# Mutations in a minibinder against the Nocardia head-to-tail stopper

The target is the head-to-tail stopper from Nocardia, or possibly one domain of it.

Target sequence: MLPTPYTVVVSDYSERHTEAGRLVTEWTPRSQREPVYGWGPPQTSEPKIIGYDRLVVEVELLAPPTFSVKPNDRVRLGGSDYRVIGYAEDYTHGPFGFRPGVVVNLRRFEG

Starting minibinder, 87 residues: SNPPPISEEEIEELRRNPVVRRHPSLRKYVKILRILRRHQPPEVLALLIRALEAMIRFLEENEPEARELRRLARRMARRVRRRRRQQ

Predicted starting complex, target first:
Amino acid sequence: MLPTPYTVVVSDYSERHTEAGRLVTEWTPRSQREPVYGWGPPQTSEPKIIGYDRLVVEVELLAPPTFSVKPNDRVRLGGSDYRVIGYAEDYTHGPFGFRPGVVVNLRRFEG
Amino acid sequence: SNPPPISEEEIEELRRNPVVRRHPSLRKYVKILRILRRHQPPEVLALLIRALEAMIRFLEENEPEARELRRLARRMARRVRRRRRQQ
Repeated sequence: MLPTPYTVVVSDYSERHTEAGRLVTEWTPRSQREPVYGWGPPQTSEPKIIGYDRLVVEVELLAPPTFSVKPNDRVRLGGSDYRVIGYAEDYTHGPFGFRPGVVVNLRRFEG
Repeated sequence: SNPPPISEEEIEELRRNPVVRRHPSLRKYVKILRILRRHQPPEVLALLIRALEAMIRFLEENEPEARELRRLARRMARRVRRRRRQQ
């Protein structure tokens, strides 16, 4: 298993409706920081755009297979806050038994 | 501070290689190396490069261009090993 020299804070996205029917969205930070392998920008020559919203990916996070996030969760890494775009991309099917984990696509959020 | 043991130029050379472009699993592997090269110690990077070499050797029987790709991986492995000794 690869070393995880960094940790990040994940905040879970949730929705509920008030008794009046108004939508309330919340981000709840996890009590434990999550170990990760590292991150970096996508390749500069090939922009990465995801979803029918056409959101531009700004950071690719490589994390262990147990790292679990869903769309619109938030991740704080490197002193910045990011929004999770889509679901994690599974890299556990590599040939020759290479199974590092998942790639999580991130974009800075605008509030 | 110290440049990474695997350079950005080496990553791009891998990415552009026709064998890598034809094989999705190699493309994923090169992406993983690109992410990890600044974050993992040289001993881990050396293991990852040896795994890459093993993947490439598996292809050489049917894809002669894989020999050039393997030579690149061997050069990368030597550089990473040299960087380990300097630390």

The site combines target strand residues, including Y37 to G40, E60, L62 and V103, with loops at the N-terminus, around Q43 and between Y91 and G101. The starting binder, the initial lead, meets it mainly through helices 3 and 4. All structures and binding outcomes here are computed predictions, and none comes from an assay.

## Design 1: K31L

K31L is predicted to weaken binding. In helix 3, binder K31 forms a salt bridge with target E60 and a hydrogen bond to target Y91. Leucine can make neither, and the variant has no reliable placement. These interactions probably outweigh any repulsion from nearby target K48.

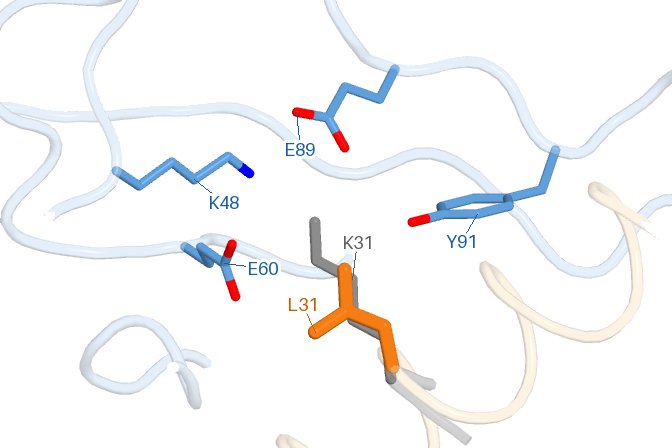
K31L, with the old side chain in gray, the new one in orange and target K48, E60, E89 and Y91 in blue. Throughout, dashed lines are the polar contacts of just the one model drawn; some don't hold up in repeat predictions, and the text doesn't count them.

## Design 2: A54D

A54D ranks higher and becomes the current lead. The helix 4 alanine has no lasting target contact, and aspartate only grazes target F96, while binder R34 stops resting against target Q43. The contacts do not explain the gain.

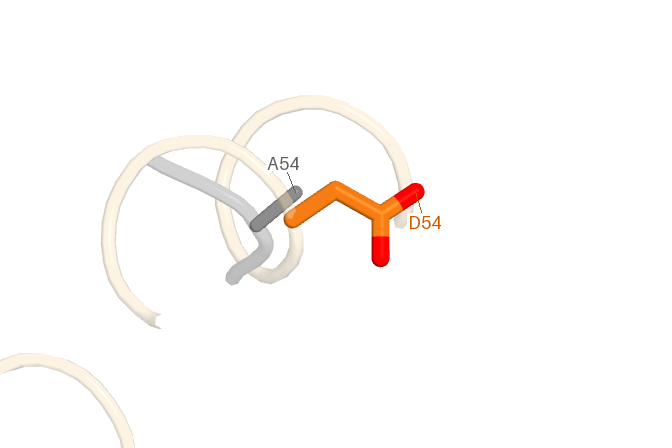
A54D, with no target residue close enough to draw.

## Design 3: Y29D

Y29D is predicted to be harmless, but brings no gain and is not kept. The helix 3 tyrosine lies against target F98, whereas aspartate meets target P95, and binder R34 regains target Q43. The ring appears dispensable in this pose.

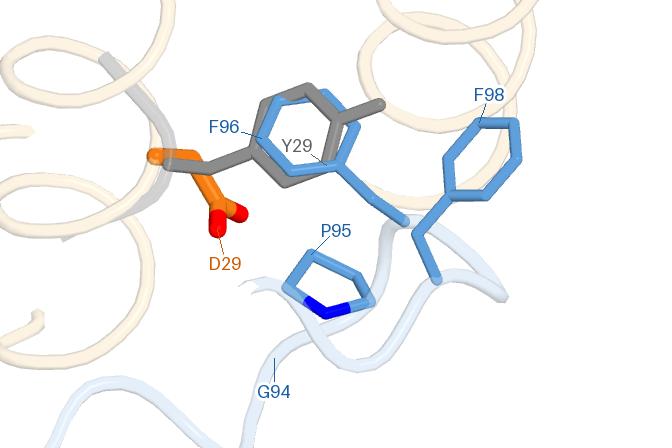
Y29D beside target G94, P95, F96 and F98.

## Design 4: L48K

With L48K, the modelled interface deteriorates sharply. Binder L48, in helix 4, sits against target F98, and the lysine variant cannot be placed with confidence. A charge probably suits this hydrophobic contact poorly.

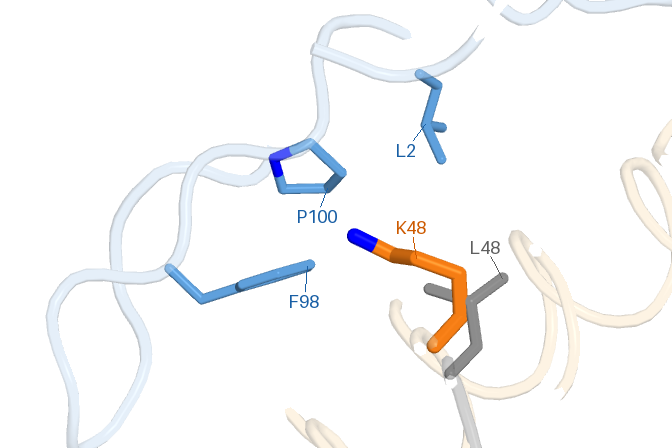
L48K with target L2, F98 and P100.

## Design 5: Q40E

Q40E is far less likely to bind, by the model. This loop glutamine rests on target P3 and hydrogen-bonds to the backbone of target P3 and Y37. Glutamate has a similar shape but is charged and lacks the amide donor, which may explain why no dependable pose emerges.

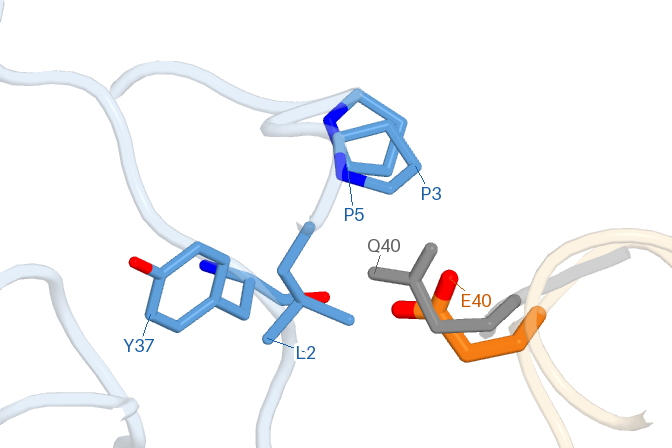
Q40E laid onto the earlier design's pose, with target L2, P3, P5 and Y37.

## Design 6: F58M

F58M leaves the ranking about level, so the current lead stands. In helix 4, methionine makes fuller contact with target F96 than phenylalanine does, and binder R34 again meets target Q43. Either hydrophobic side chain seems adequate.

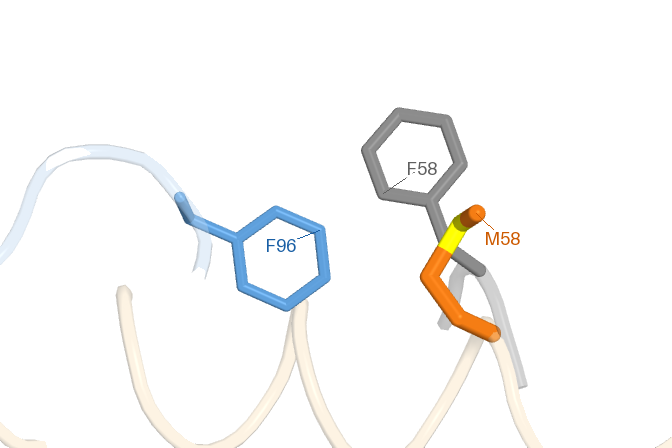
F58M next to target F96.

## Design 7: A77L

A77L is predicted to strengthen binding greatly and is carried forward. Neither residue at this helix 5 position holds a target contact, but the pose shifts. Binder I35 trades target L62 for E60 and V103, binder R34 settles against target Q43, and binder I32 leaves target Y91 and F98. The effect is presumably indirect, perhaps through altered packing among the binder's helices.

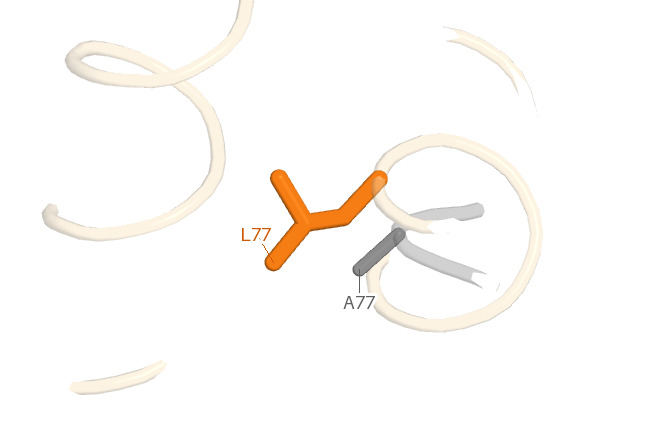
A77L, with no target residue near enough to show.

## Design 8: E61Q

Predicted binding is essentially unchanged by E61Q, which is set aside. Both side chains lean on target F96 from helix 4, suggesting that this contact does not depend on charge.

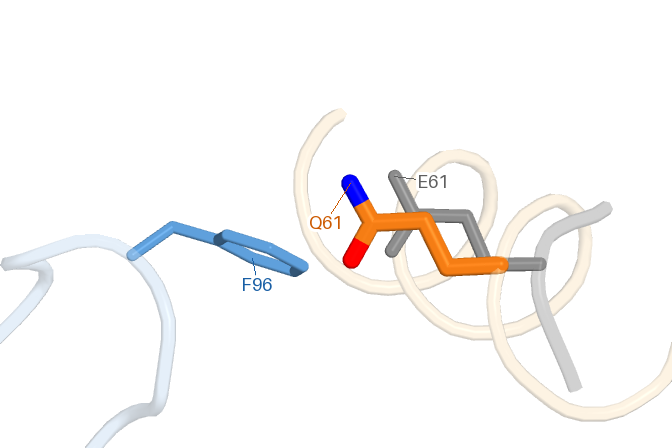
E61Q beside target F96.

## Design 9: L48K

L48K, now made on the A54D/A77L background, is predicted to be helpful and joins the current lead. In this pose, neither leucine nor lysine keeps contact with the target. That probably removes the penalty seen in design 4, though it does not explain the gain. The same mutation can have opposite effects when its surroundings change.

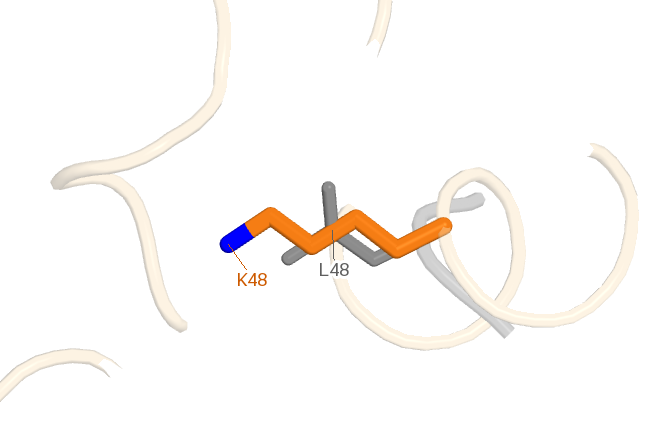
L48K, with no target residue within drawing range.

## Design 10: R38Y

R38Y ranks about the same and is not retained. Neither loop residue engages the target steadily. Elsewhere, gains and losses may cancel: binder R37 replaces R34 in bonding to the backbone of target P41, and binder I32 regains target F98, but binder R15 loses its salt bridge to target E46.

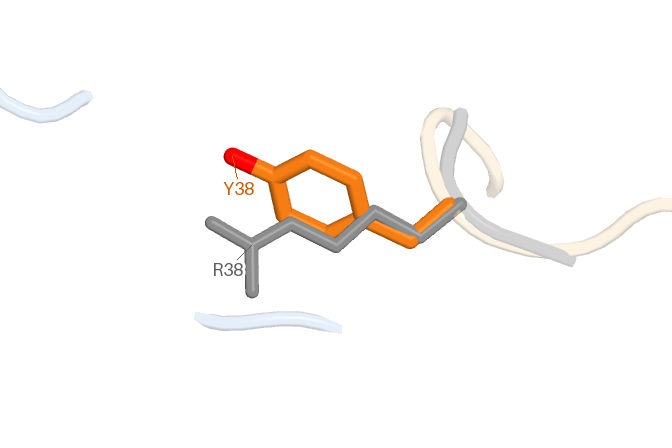
R38Y, with no target residue close enough to appear.

## Design 11: K28Y/H39Y

The modelled interface improves with K28Y/H39Y, and both mutations are kept. In helix 3, binder K28 contacts only target Y91. With the pose shifted, Y28 nestles among target Y37, L62, Y91 and P100 to V103, and hydrogen-bonds to the backbone of target A63 and V102. Tyrosine suits such a pocket, offering a ring for the nonpolar walls and a hydroxyl for exposed backbone.

Binder H39 has hydrogen bonds to target Y6 and the W39 backbone, whereas Y39 merely brushes Y6. The contacts point toward position 28, but this paired change cannot assign the credit.

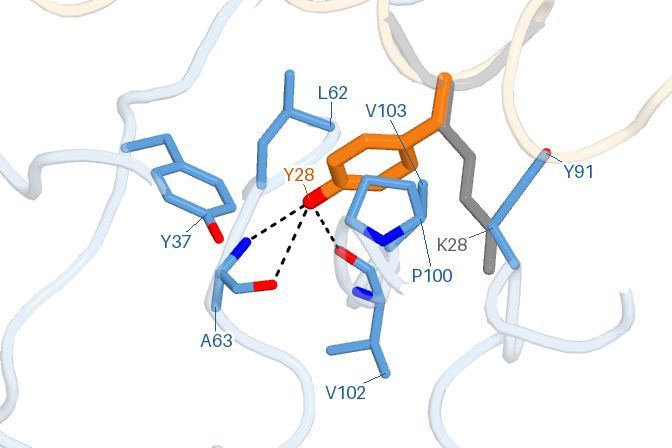
K28Y, with the old binder laid onto the new pose, among target Y37, L62, A63, Y91, P100, V102 and V103.

## Design 12: R15S

R15S is predicted to be neutral, and arginine stays. From helix 1, binder R15 lies against target Q43, which serine scarcely reaches. This contact appears to contribute little.

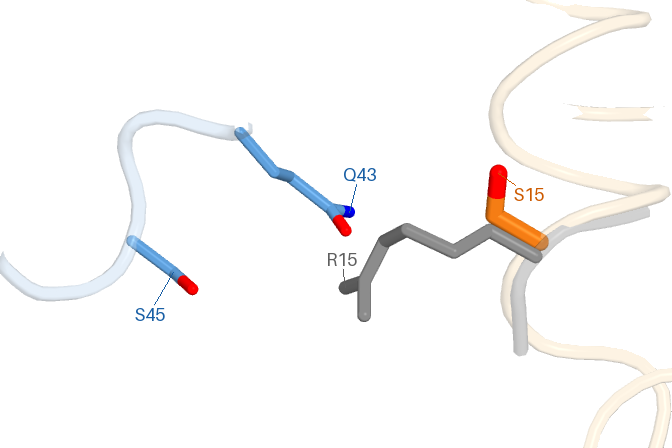
R15S near target Q43 and S45.

## Design 13: L47E

L47E is predicted to be very harmful. Binder L47, in helix 4, covers target L2, P3, P5 and Y37, while glutamate holds none of them. The pose shifts, and new helix 4 contacts with target F96 and F98 do not compensate. The patch by the target's N-terminus seems to need a nonpolar partner.

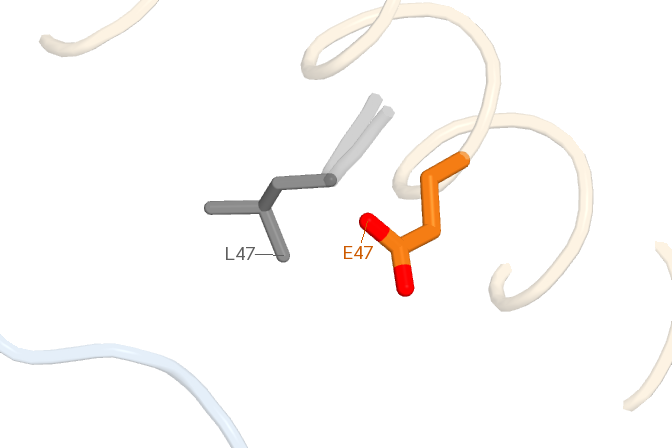
L47E, with the old binder laid onto the new pose and no target residue close enough to draw.

## Design 14: P24A

P24A ranks far lower. Proline only skims target Y91, and alanine skims Y91 and H93, so direct contacts explain little. Elsewhere, binder S25 and R34 lose their hydrogen bonds to the backbone of target F98 and P41, respectively. Proline's rigidity may help set the start of helix 3.

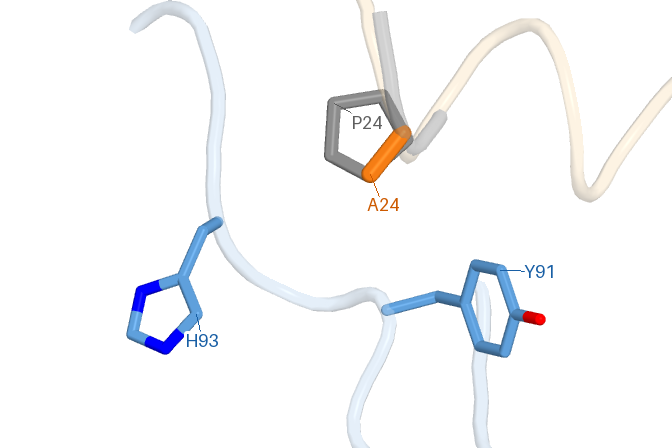
P24A with target Y91 and H93.

## Design 15: Y28K

Reverting position 28 with Y28K is predicted to weaken binding severely. Without the tyrosine's pocket contacts and hydrogen bonds, the binder finds no convincing placement. Because binder Y39 remains, this design isolates Y28 and indicates that the current lead depends on it.

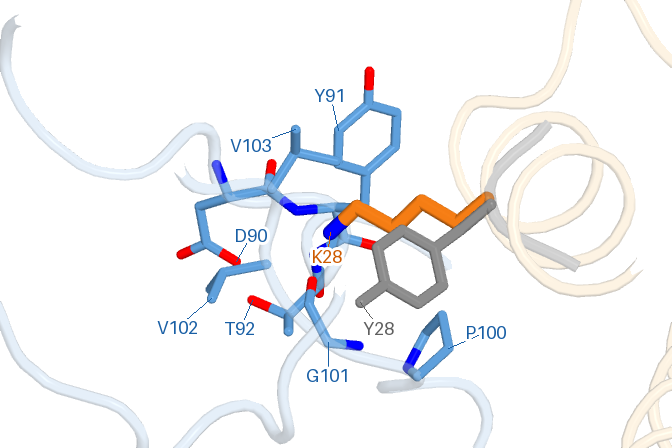
Y28K laid onto the earlier design's pose, with target D90 to T92 and P100 to V103.

## Design 16: Y29A/L47F

By the model, Y29A/L47F is much less likely to bind. Binder Y29 rests on target P100, whereas alanine only grazes target F98. Binder F47 keeps target L2, P3 and Y37 but loses P5, and binder S25 loses its bond to the target backbone. The missing ring at 29, the extra bulk at 47 or both could be responsible.

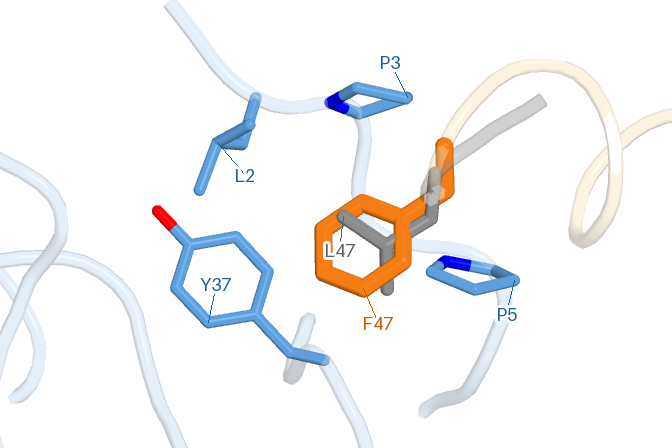
L47F against target L2, P3, P5 and Y37.

## Design 17: S25A/N62F

S25A/N62F makes little difference to the ranking and is not adopted. In helix 3, alanine keeps serine's contact with target P100 but lacks its hydrogen bond to the target F98 backbone. In helix 4, phenylalanine keeps asparagine's contact with target P95 and adds F98. The mutations may each be neutral or may offset one another.

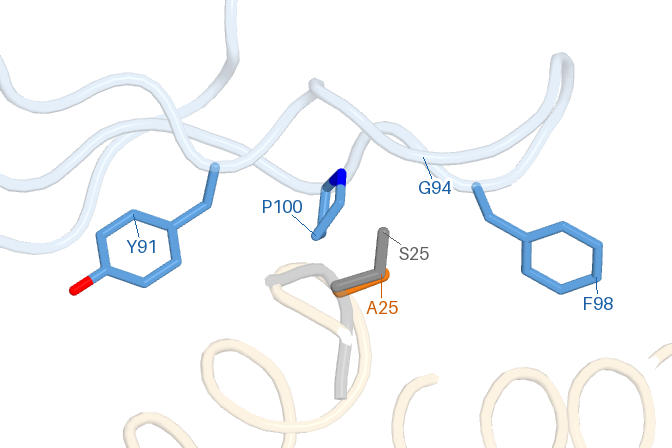
S25A with target Y91, G94, F98 and P100.

## Final design: K28Y/H39Y/L48K/A54D/A77L

Design 11 is the best overall. It ranks far higher than the start, and its interface is predicted with confidence.

Final sequence: SNPPPISEEEIEELRRNPVVRRHPSLRYYVKILRILRRYQPPEVLALKIRALEDMIRFLEENEPEARELRRLARRMLRRVRRRRRQQ

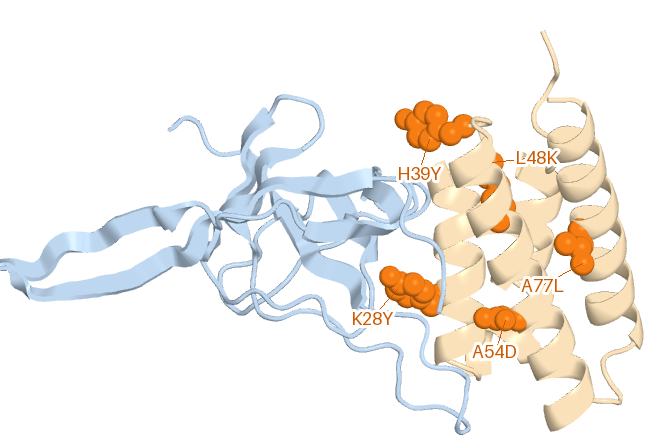
The final complex, with the target in pale blue, the binder in pale orange and side chains that differ from the start as orange spheres.

## What this target wants from a binder

The predictions favor a helix 3 anchored by tyrosine at binder position 28, filling the pocket lined by target Y37, L62, Y91 and P100 to V103 and bonding to its backbone. Further along, binder K31 and R34 pair with target E60, while binder I32 and I35 cover target L62. Of these supporting residues only K31 is tested, in the starting pose, where lysine is preferred to leucine.

On helix 4, the predictions favor leucine at binder position 47, against target L2, P3, P5 and Y37. They also favor keeping binder P24 and L77, which probably shape the pose, along with D54 and K48, whose benefit is unexplained. Binder positions 15, 38, 58 and 61 tolerate the substitutions tried.

The changes to avoid, by the model, are lysine at binder position 28, alanine at 24, the Y29A/L47F pair, and charges at hydrophobic contacts such as position 47, or 48 when it faces target F98. Glutamate is likewise disfavored at 40 when glutamine there bonds to the target backbone. Because these preferences can depend on the pose, a mutation deserves another look whenever the binder shifts.